# Nanobody mutations at the interface with a Flavihumibacter response regulator

The target was a LytR/AlgR family response regulator transcription factor from Flavihumibacter.

Target sequence: MKELVFRTAGKWELVLQEEIQYIESCNKLSKVVTVHREYLLSTPLQVLADHLPPDLFIKVHRSFIVSKLHIRGISKGSVLVADKELPISRLGRSELKQKCRMFV

Starting nanobody (VHH), numbered sequentially along the chain: DVQLVESGGGLVHPGGSLRLSCAASGRTSSISKMGWFRQAPGKDREFVAAILWATGKTYYADSVQGRFTISRDNDKNSVYLQMNSLKPEDTAVYYCAASVLIDPDLPPESYQYWGRGTQVTVSS

Folding the sequences together gives this model.
């Protein structure tokens, strides 16, 4: 079990890697969405991407990183993560195909 | 807690090479990056190199770029610093450091765990 530690508003938050569903860039903040709650970070999305295992976390769009563990479906232009449909860039779709075995 | 143990320091002539090692033990599962710092007598501790644990992305101070190479062995929870073309200006105590925080910062303040250091002396 791998812990990740984020700094939020002057304190450290410990989050289990497996609980992260996706991360969204939102008004110059990064929103980390987990099964329990959301965290707002001042850490840029690309910095988060650089610190996350690439076999489990995929940057599917300039504004979204998704957890492979929480993908429920993939369509031509989007990925379903939990109950949220997120857009996929051209490069994001290529990376998803490489890292996920999809039978469609 | 995380414990860091450096090894591989010593005395070399200018132009020589050394390889530093740092083994991490304890609660290593949350390590996000590891790096090397150095401190010469009368100077502040300065950044040398860092490696991000998850992706292997590397960073180097301008003064060592092209001469030093940081690498990792995730199975051994270890990082290495290959130092080539050593200069007298590289003389310092070299410290291994580890961070559990995910942030873009490389200064010493972004690292929570430190080794005791190993002396590197480059002299004629």

All structures and binding effects described here were computed, and nothing was measured.

## CDR contacts around the target's H51 and W12

The first design changed Y to D at position 59 in CDR2 and V to P at position 100 in CDR3. In the starting nanobody, which served as the reference, Y59 grazed the target's D50, and V100 lightly touched the target's V5 and W12. Predicted affinity fell sharply, and both mutations were dropped. No reliable pose emerged, although an aspartate placed near the target's D50 may have caused charge repulsion.

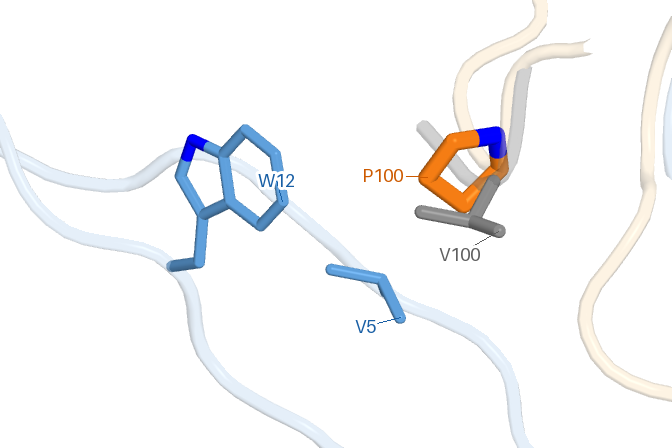
V to P at position 100, overlaid on the reference pose, with the old side chain gray, the new one orange and target V5 and W12 blue. These views use one predicted model apiece and draw its polar contacts as dashes; the description keeps to bonds found in a majority of the models.

Next came I to F at position 31 in CDR1 and D to E at position 105 in CDR3. I31 had just reached the target's K2, while D105 had no consistent partner. Predicted affinity rose, and this design became the reference. F31 made no stable contact, and E105 only brushed the target's V47 and H51. Elsewhere, the binder's K57 packed against target D50, Y59 hydrogen-bonded to it, and V100 settled on target W12, while P104 loosened from target V47. The benefit may therefore have been indirect.

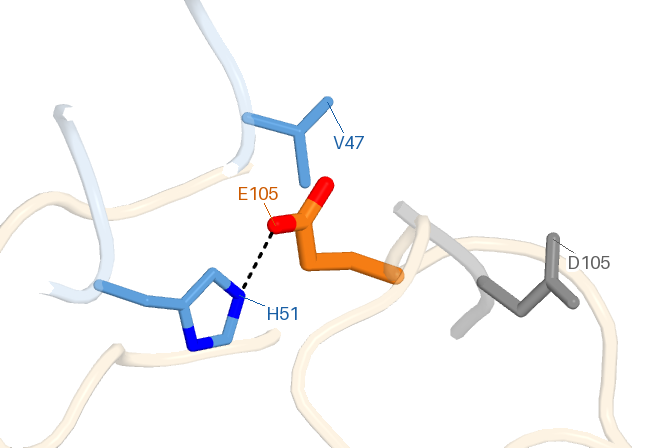
D to E at position 105, beside target V47 and H51.

S to I at position 32 was paired with L to S at position 101. S32 had lain at the edge of the target's H51, and L101 had rested on the target's V5 and W12. The result was a steep fall in predicted affinity, so the reference stayed. The binder could not be placed with confidence. Serine plausibly gave up leucine's nonpolar contact, though isoleucine may also have fitted poorly.

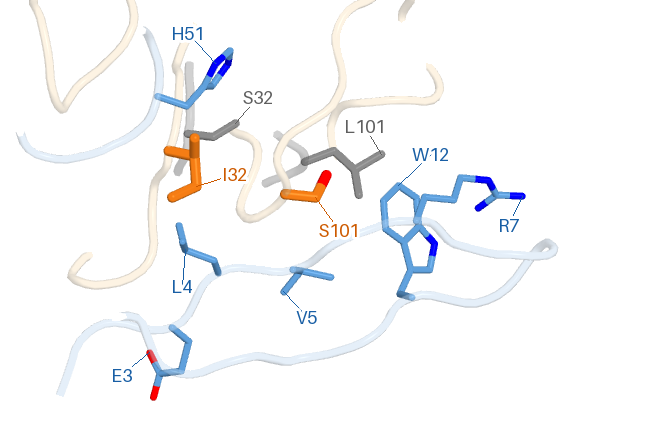
L to S at position 101 and S to I at position 32, with target V5, W12 and H51.

Another design combined S to G at position 32, near the target's H51, with L to F at position 52, where the binder's leucine lay against target D50 and H51. Predicted affinity fell far below the reference, and the pose was uncertain. Glycine may have loosened CDR1, or the rigid phenyl ring may have crowded the target's helix.

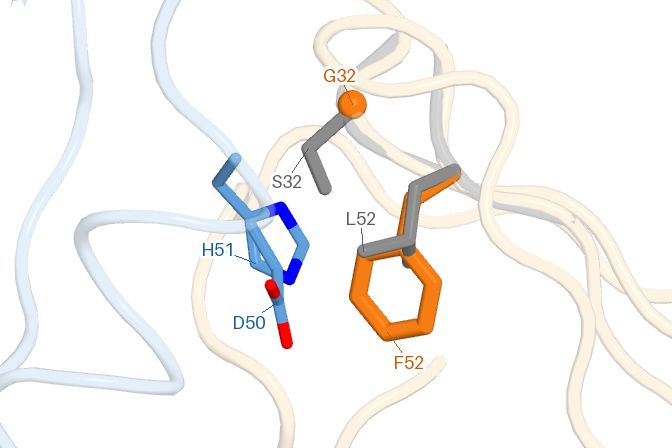
L to F at position 52 and S to G at position 32, overlaid on the reference pose by target D50 and H51.

Within CDR3, V to L at position 100 accompanied I to M at position 102. V100 had contacted the target's W12. I102 had nestled among target L4, F6, L48 and H51, with a backbone-to-backbone hydrogen bond to target V5. This pair lowered predicted affinity greatly and gave no dependable pose. Both mutations kept nonpolar character but removed branching next to the backbone, which suggested that shape mattered too.

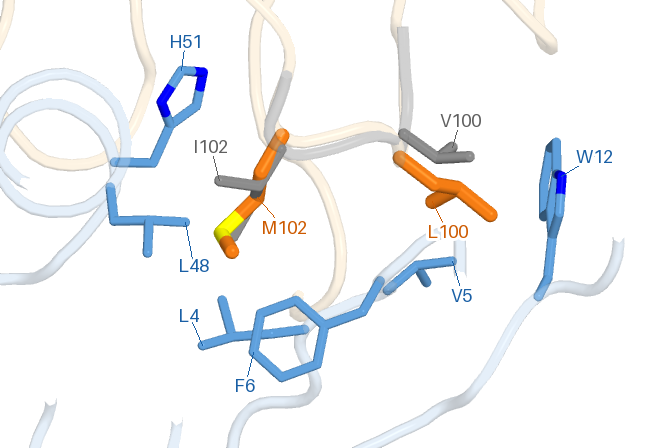
I to M at position 102 and V to L at position 100, with target L4, V5, F6, W12, L48 and H51.

K to I at position 33 was tried with L to F at position 101. K33 had marginal contact with the target's H51, and L101 covered the target's V5 and W12. Predicted affinity fell heavily, leaving the reference in place. Without a trustworthy pose, the contacts could not show whether the lost charge or the larger ring was responsible.

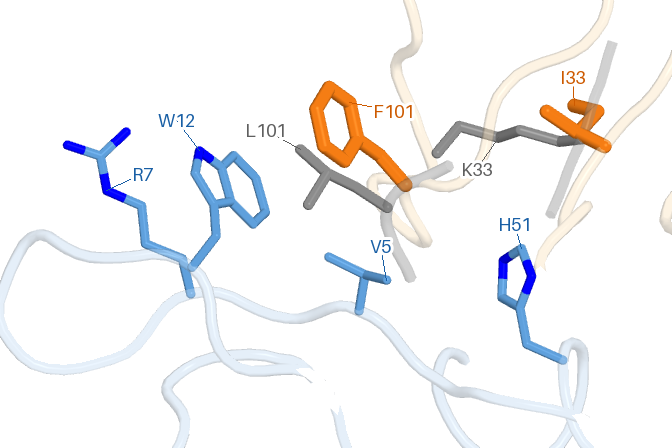
L to F at position 101 and K to I at position 33, with target V5, R7, W12 and H51.

## CDR3 between the target's V47 and R7

The next mutations were P to N at position 104 and S to D at position 110. P104 had only skimmed the target's V47, as had S110 the target's R7. Predicted affinity rose, and both were carried into a new reference. N104 packed against target V47 and hydrogen-bonded to target D50 and H51, while D110 formed a salt bridge with target R7. The binder's S29 and F31 gained backbone hydrogen bonds to target K2, and V100 replaced L101 against target V5. Target D50 lost the packing from K57 and the hydrogen bond from Y59. Giving polar target groups complementary partners probably helped, though neither mutation was tested alone.

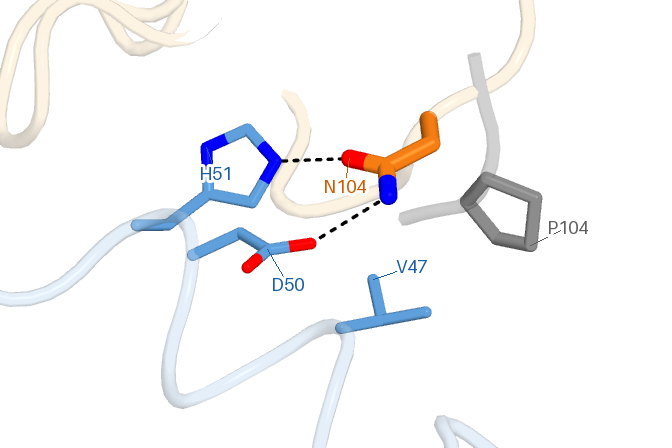
P to N at position 104, with target V47, D50 and H51.

P to T at position 107 and Y to F at position 111 altered CDR3 residues that had no lasting contact with the target. Predicted affinity rose again, making this design the reference. Neither new side chain engaged the target. The binder's S32 gained a hydrogen bond to target H51, and K57 packed against target D50 once more. The backbone bonds to target K2 disappeared, as did the packing of A54 on target H51. A change in loop shape was possible, but the contacts offered no direct explanation.

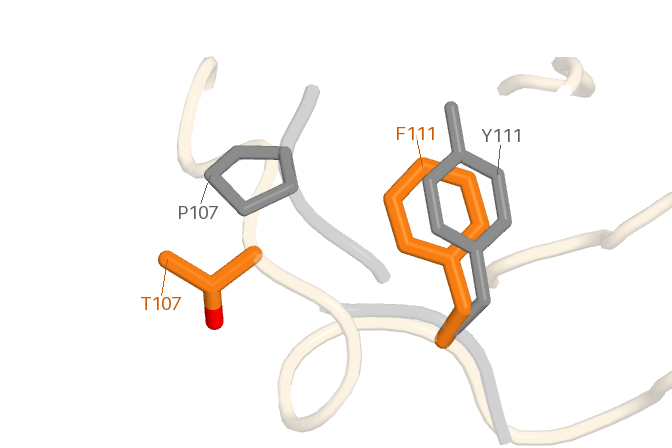
P to T at position 107 and Y to F at position 111, with no target residue near enough to draw.

## The loops against the target's strands and helix

I to P at position 102 came with D to L at position 103. I102 had touched the target's L4, F6 and H51 and paired with the backbone of its V5. D103 had a salt bridge to target R7 and a backbone hydrogen bond to target H51. There was a large fall in predicted affinity. P102 still packed against the target but lost the backbone pairing, and L103 kept only the bond to H51. The salt bridge from binder D110 to R7 also vanished. Proline has no backbone NH and leucine no charge, so either could have contributed.

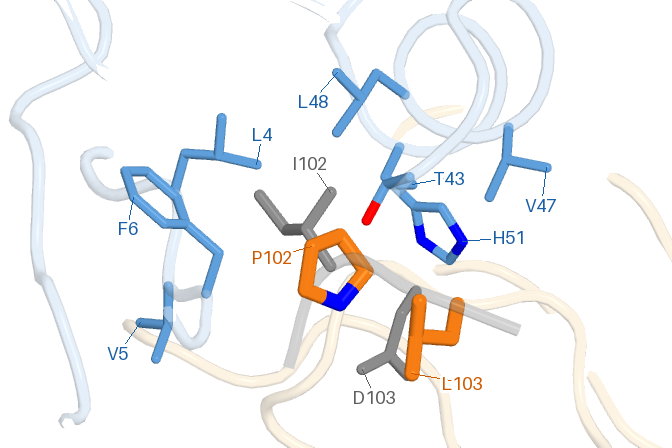
I to P at position 102 and D to L at position 103, with target L4, V5, F6, L48 and H51.

The following design made I to Y at position 102 and N to I at position 104. I102 had sat among the target's L4, F6 and H51, while N104 touched target V47 and hydrogen-bonded to H51. Predicted affinity fell steeply. Y102 kept the old contacts and reached the target's L52, and I104 stayed on V47, but H51 lost its hydrogen bonds from binder positions 32 and 104. Extra bulk apparently did not make up for those polar contacts.

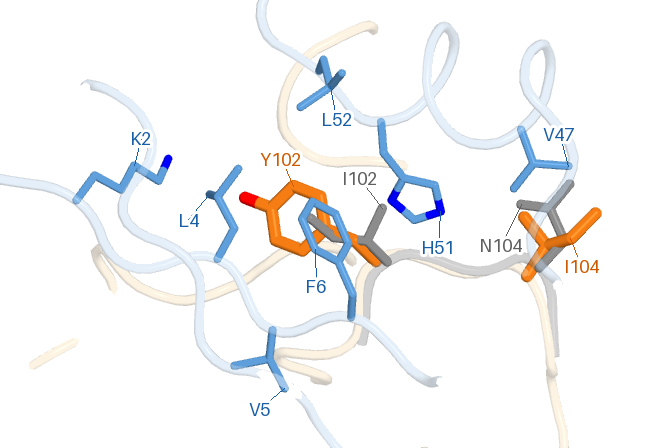
I to Y at position 102 and N to I at position 104, with target L4, F6, V47, H51 and L52.

S to P at position 32 and L to Y at position 101 replaced a hydrogen-bond partner of the target's H51 and a side chain lying on the target's W12. Predicted affinity ended far lower. Y101 remained on W12, but P32, having no hydroxyl, merely grazed H51. The binder's D103 and D110 also lost their salt bridges to target R7, suggesting a disturbance that spread beyond the mutated sites.

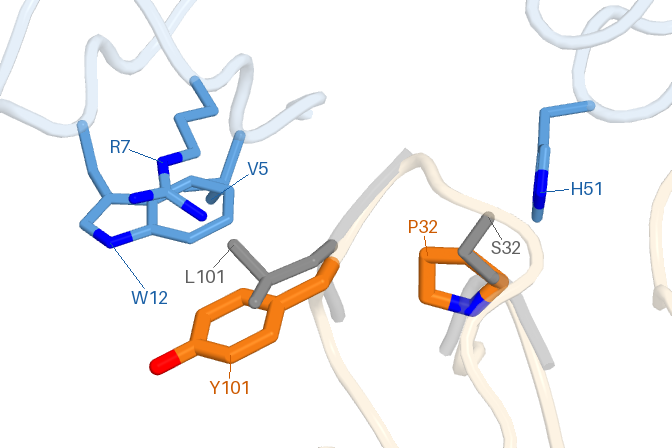
L to Y at position 101 and S to P at position 32, with target V5, R7, W12 and H51.

S to K at position 32 was then joined by D to R at position 110. The serine had hydrogen-bonded to the target's H51, and the aspartate had paired with the target's R7. Predicted affinity fell a long way, and no convincing pose was found. An arginine facing R7 probably turned attraction into repulsion, although the long lysine may have added to the cost.

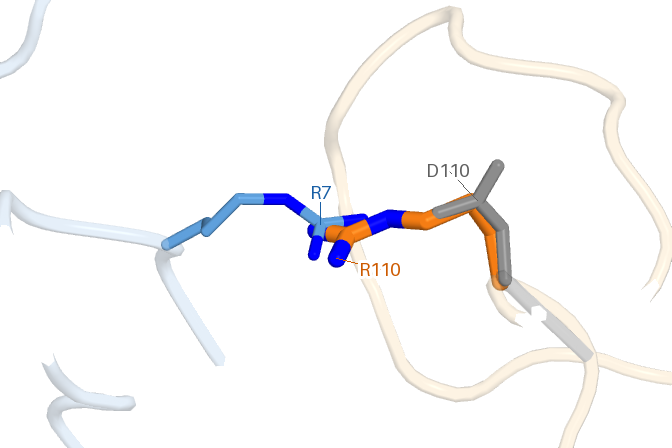
D to R at position 110, overlaid on the reference pose next to target R7.

One design coupled V to P at position 100 with N to D at position 104. V100 had leaned on the target's V5, and N104 had engaged the target's V47 and H51. Predicted affinity fell, and the reference was kept. P100 held on to V5, D104 packed against target P44 and V47, and the binder's L101 spread onto target V5, F6 and R7. However, H51 lost its hydrogen bonds from positions 32 and 104, which may have outweighed the added packing.

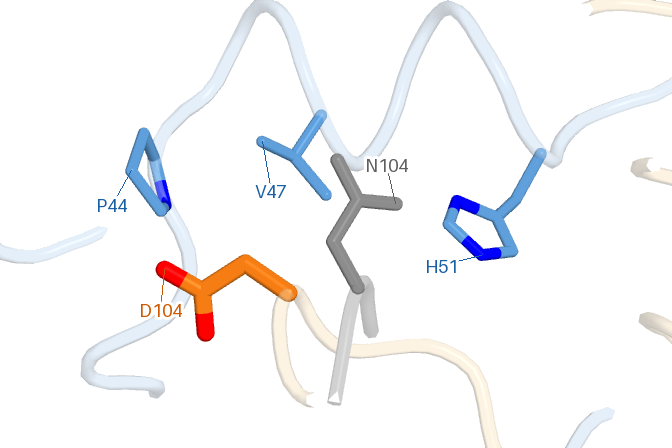
N to D at position 104, with target P44, V47 and H51.

## CDR2 and the middle of CDR3

Y to F at position 59 was combined with I to Y at position 102. Y59 had only slight contact with the target's D50, whereas I102 engaged target L4, F6, H51 and the V5 backbone. A sharp fall in predicted affinity followed. The pose shifted, F59 had no stable contact, and Y102 kept only H51. The binder's V100 and L101 also came away from target V5 and W12. Tyrosine may have been awkwardly large here, though it had preserved the backbone pairing in the earlier design.

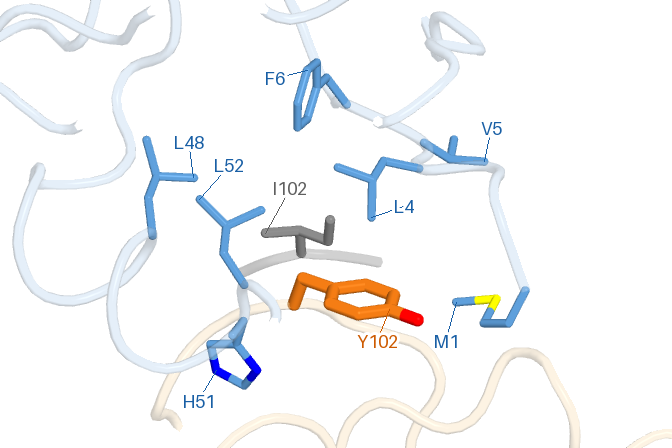
I to Y at position 102, with target L4, V5, F6 and H51.

L to N at position 52 and L to N at position 101 were made together. The first leucine had packed against the target's D50 and H51, the second against its W12. Predicted affinity fell greatly, with the binder's placement unresolved. Asparagine is close to leucine in size but polar, so the loss of nonpolar surface at either site was a plausible cause.

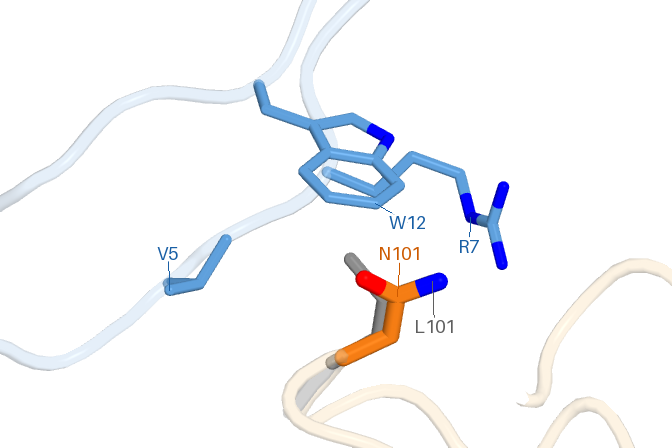
L to N at position 101, overlaid on the reference pose with target V5, R7 and W12.

L to W at position 101 and I to T at position 102 changed neighbors that contacted the target's W12 and its L4, F6 and H51, respectively. This design fell well short of the reference in predicted affinity. In a shifted pose, W101 lay on target R7, and the binder's Q112 also left W12. T102 kept the backbone pairing with target V5 and added a hydrogen bond to that backbone, but lost L4. The bulky indole, the more polar threonine, or both may have unsettled the loop.

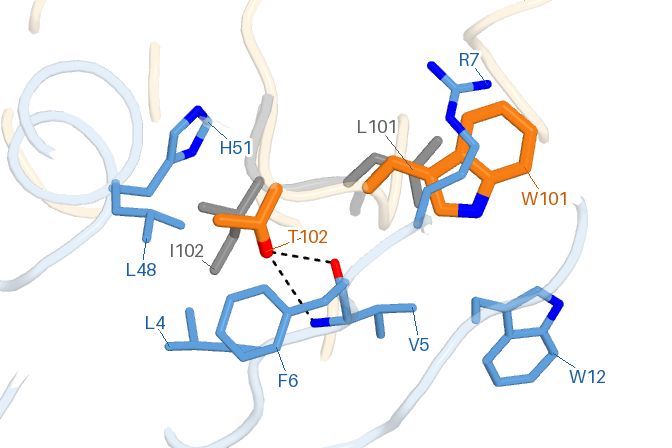
I to T at position 102 and L to W at position 101, with target L4, V5, F6, R7, W12 and H51.

K to R at position 57 was tested alongside N to Y at position 104. K57 had packed against the target's D50 and formed a salt bridge with it, while N104 contacted target V47 and H51. Predicted affinity fell. R57 preserved the lysine's interactions, and Y104 stretched across target T43, P44 and V47. H51 again lost its hydrogen bonds from positions 32 and 104, a likelier cause than the exchange of one positive side chain for another.

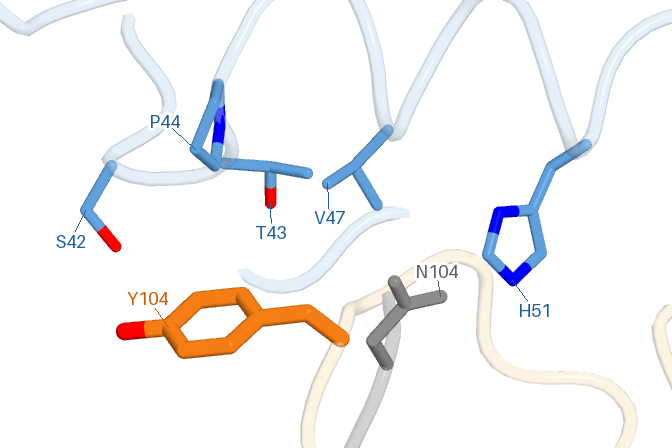
N to Y at position 104, with target T43, P44, V47 and H51.

K to L at position 33 came with A to M at position 54. K33 had brushed the target's H51, and A54 had fitted against the target's L52 and P53. Predicted affinity fell sharply, and no pose could be trusted. Methionine may have needed more room than alanine left, and removing the lysine could also have mattered.

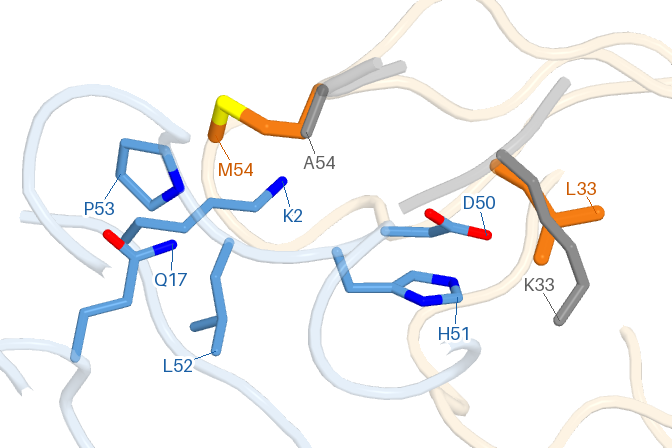
A to M at position 54 and K to L at position 33, with target D50, H51, L52 and P53.

I to V at position 102 was paired with E to Q at position 105. I102 had occupied the patch formed by target L4, F6 and H51, and E105 had just reached target R7. Predicted affinity was essentially unchanged, so the reference stayed. V102 kept that packing and the backbone bond to target V5, and also packed against V5, while Q105 had no regular partner. The binder's S32 and N104 lost their hydrogen bonds to H51, perhaps offset by renewed CDR1 backbone bonds to target K2 and packing of A54 on H51. Valine, branched and nonpolar like isoleucine, appeared to be tolerated.

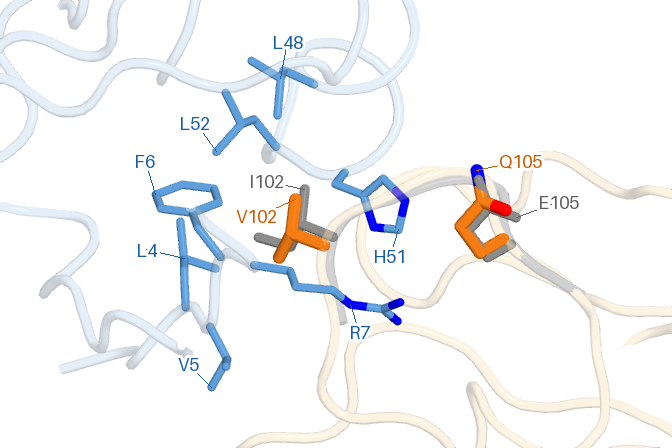
I to V at position 102 and E to Q at position 105, with target L4, V5, F6, R7 and H51.

## The whole interface

The best design carried I to F at position 31, P to N at position 104, D to E at position 105, P to T at position 107, S to D at position 110 and Y to F at position 111. Its predicted affinity was far above that of the starting nanobody, and its interface was modelled with confidence.

Final sequence: DVQLVESGGGLVHPGGSLRLSCAASGRTSSFSKMGWFRQAPGKDREFVAAILWATGKTYYADSVQGRFTISRDNDKNSVYLQMNSLKPEDTAVYYCAASVLIDNELTPEDFQYWGRGTQVTVSS

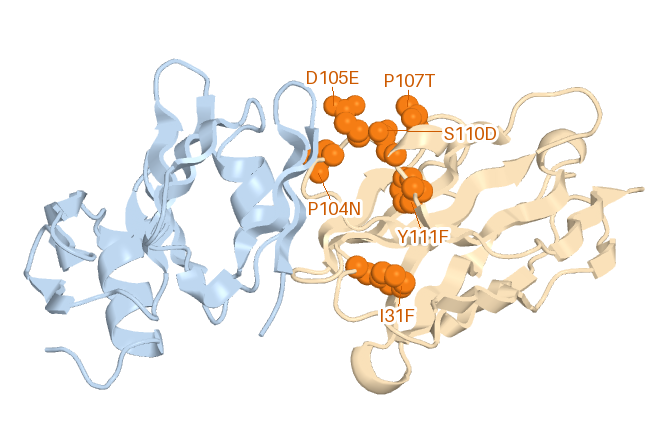
The final complex, with the target pale blue, the binder pale orange and side chains that differ from the start as orange spheres.

Because mutations came in pairs, preferences at single positions remained inferences. The predictions favored a compact nonpolar center on the binder: isoleucine or valine at position 102 against target L4, F6 and H51, with its backbone paired to target V5. Beside it, V100 lay on target V5, and L101 and Q112 on target W12. In CDR2, L52 covered target D50 and H51, and the small A54 met target L52 and P53.

Around that center, the predictions favored matched polar partners: S32 and N104 for the target's H51, acidic D103 and D110 for its R7, and T55 and a positive side chain at position 57 for its D50. They disfavored designs that replaced S32, K33, L52 or L101 on the binder, enlarged A54, or put proline, methionine, threonine or tyrosine at position 102. Designs that reversed the charge at position 110, or gave up asparagine at position 104 for packing alone, also had lower predicted affinity.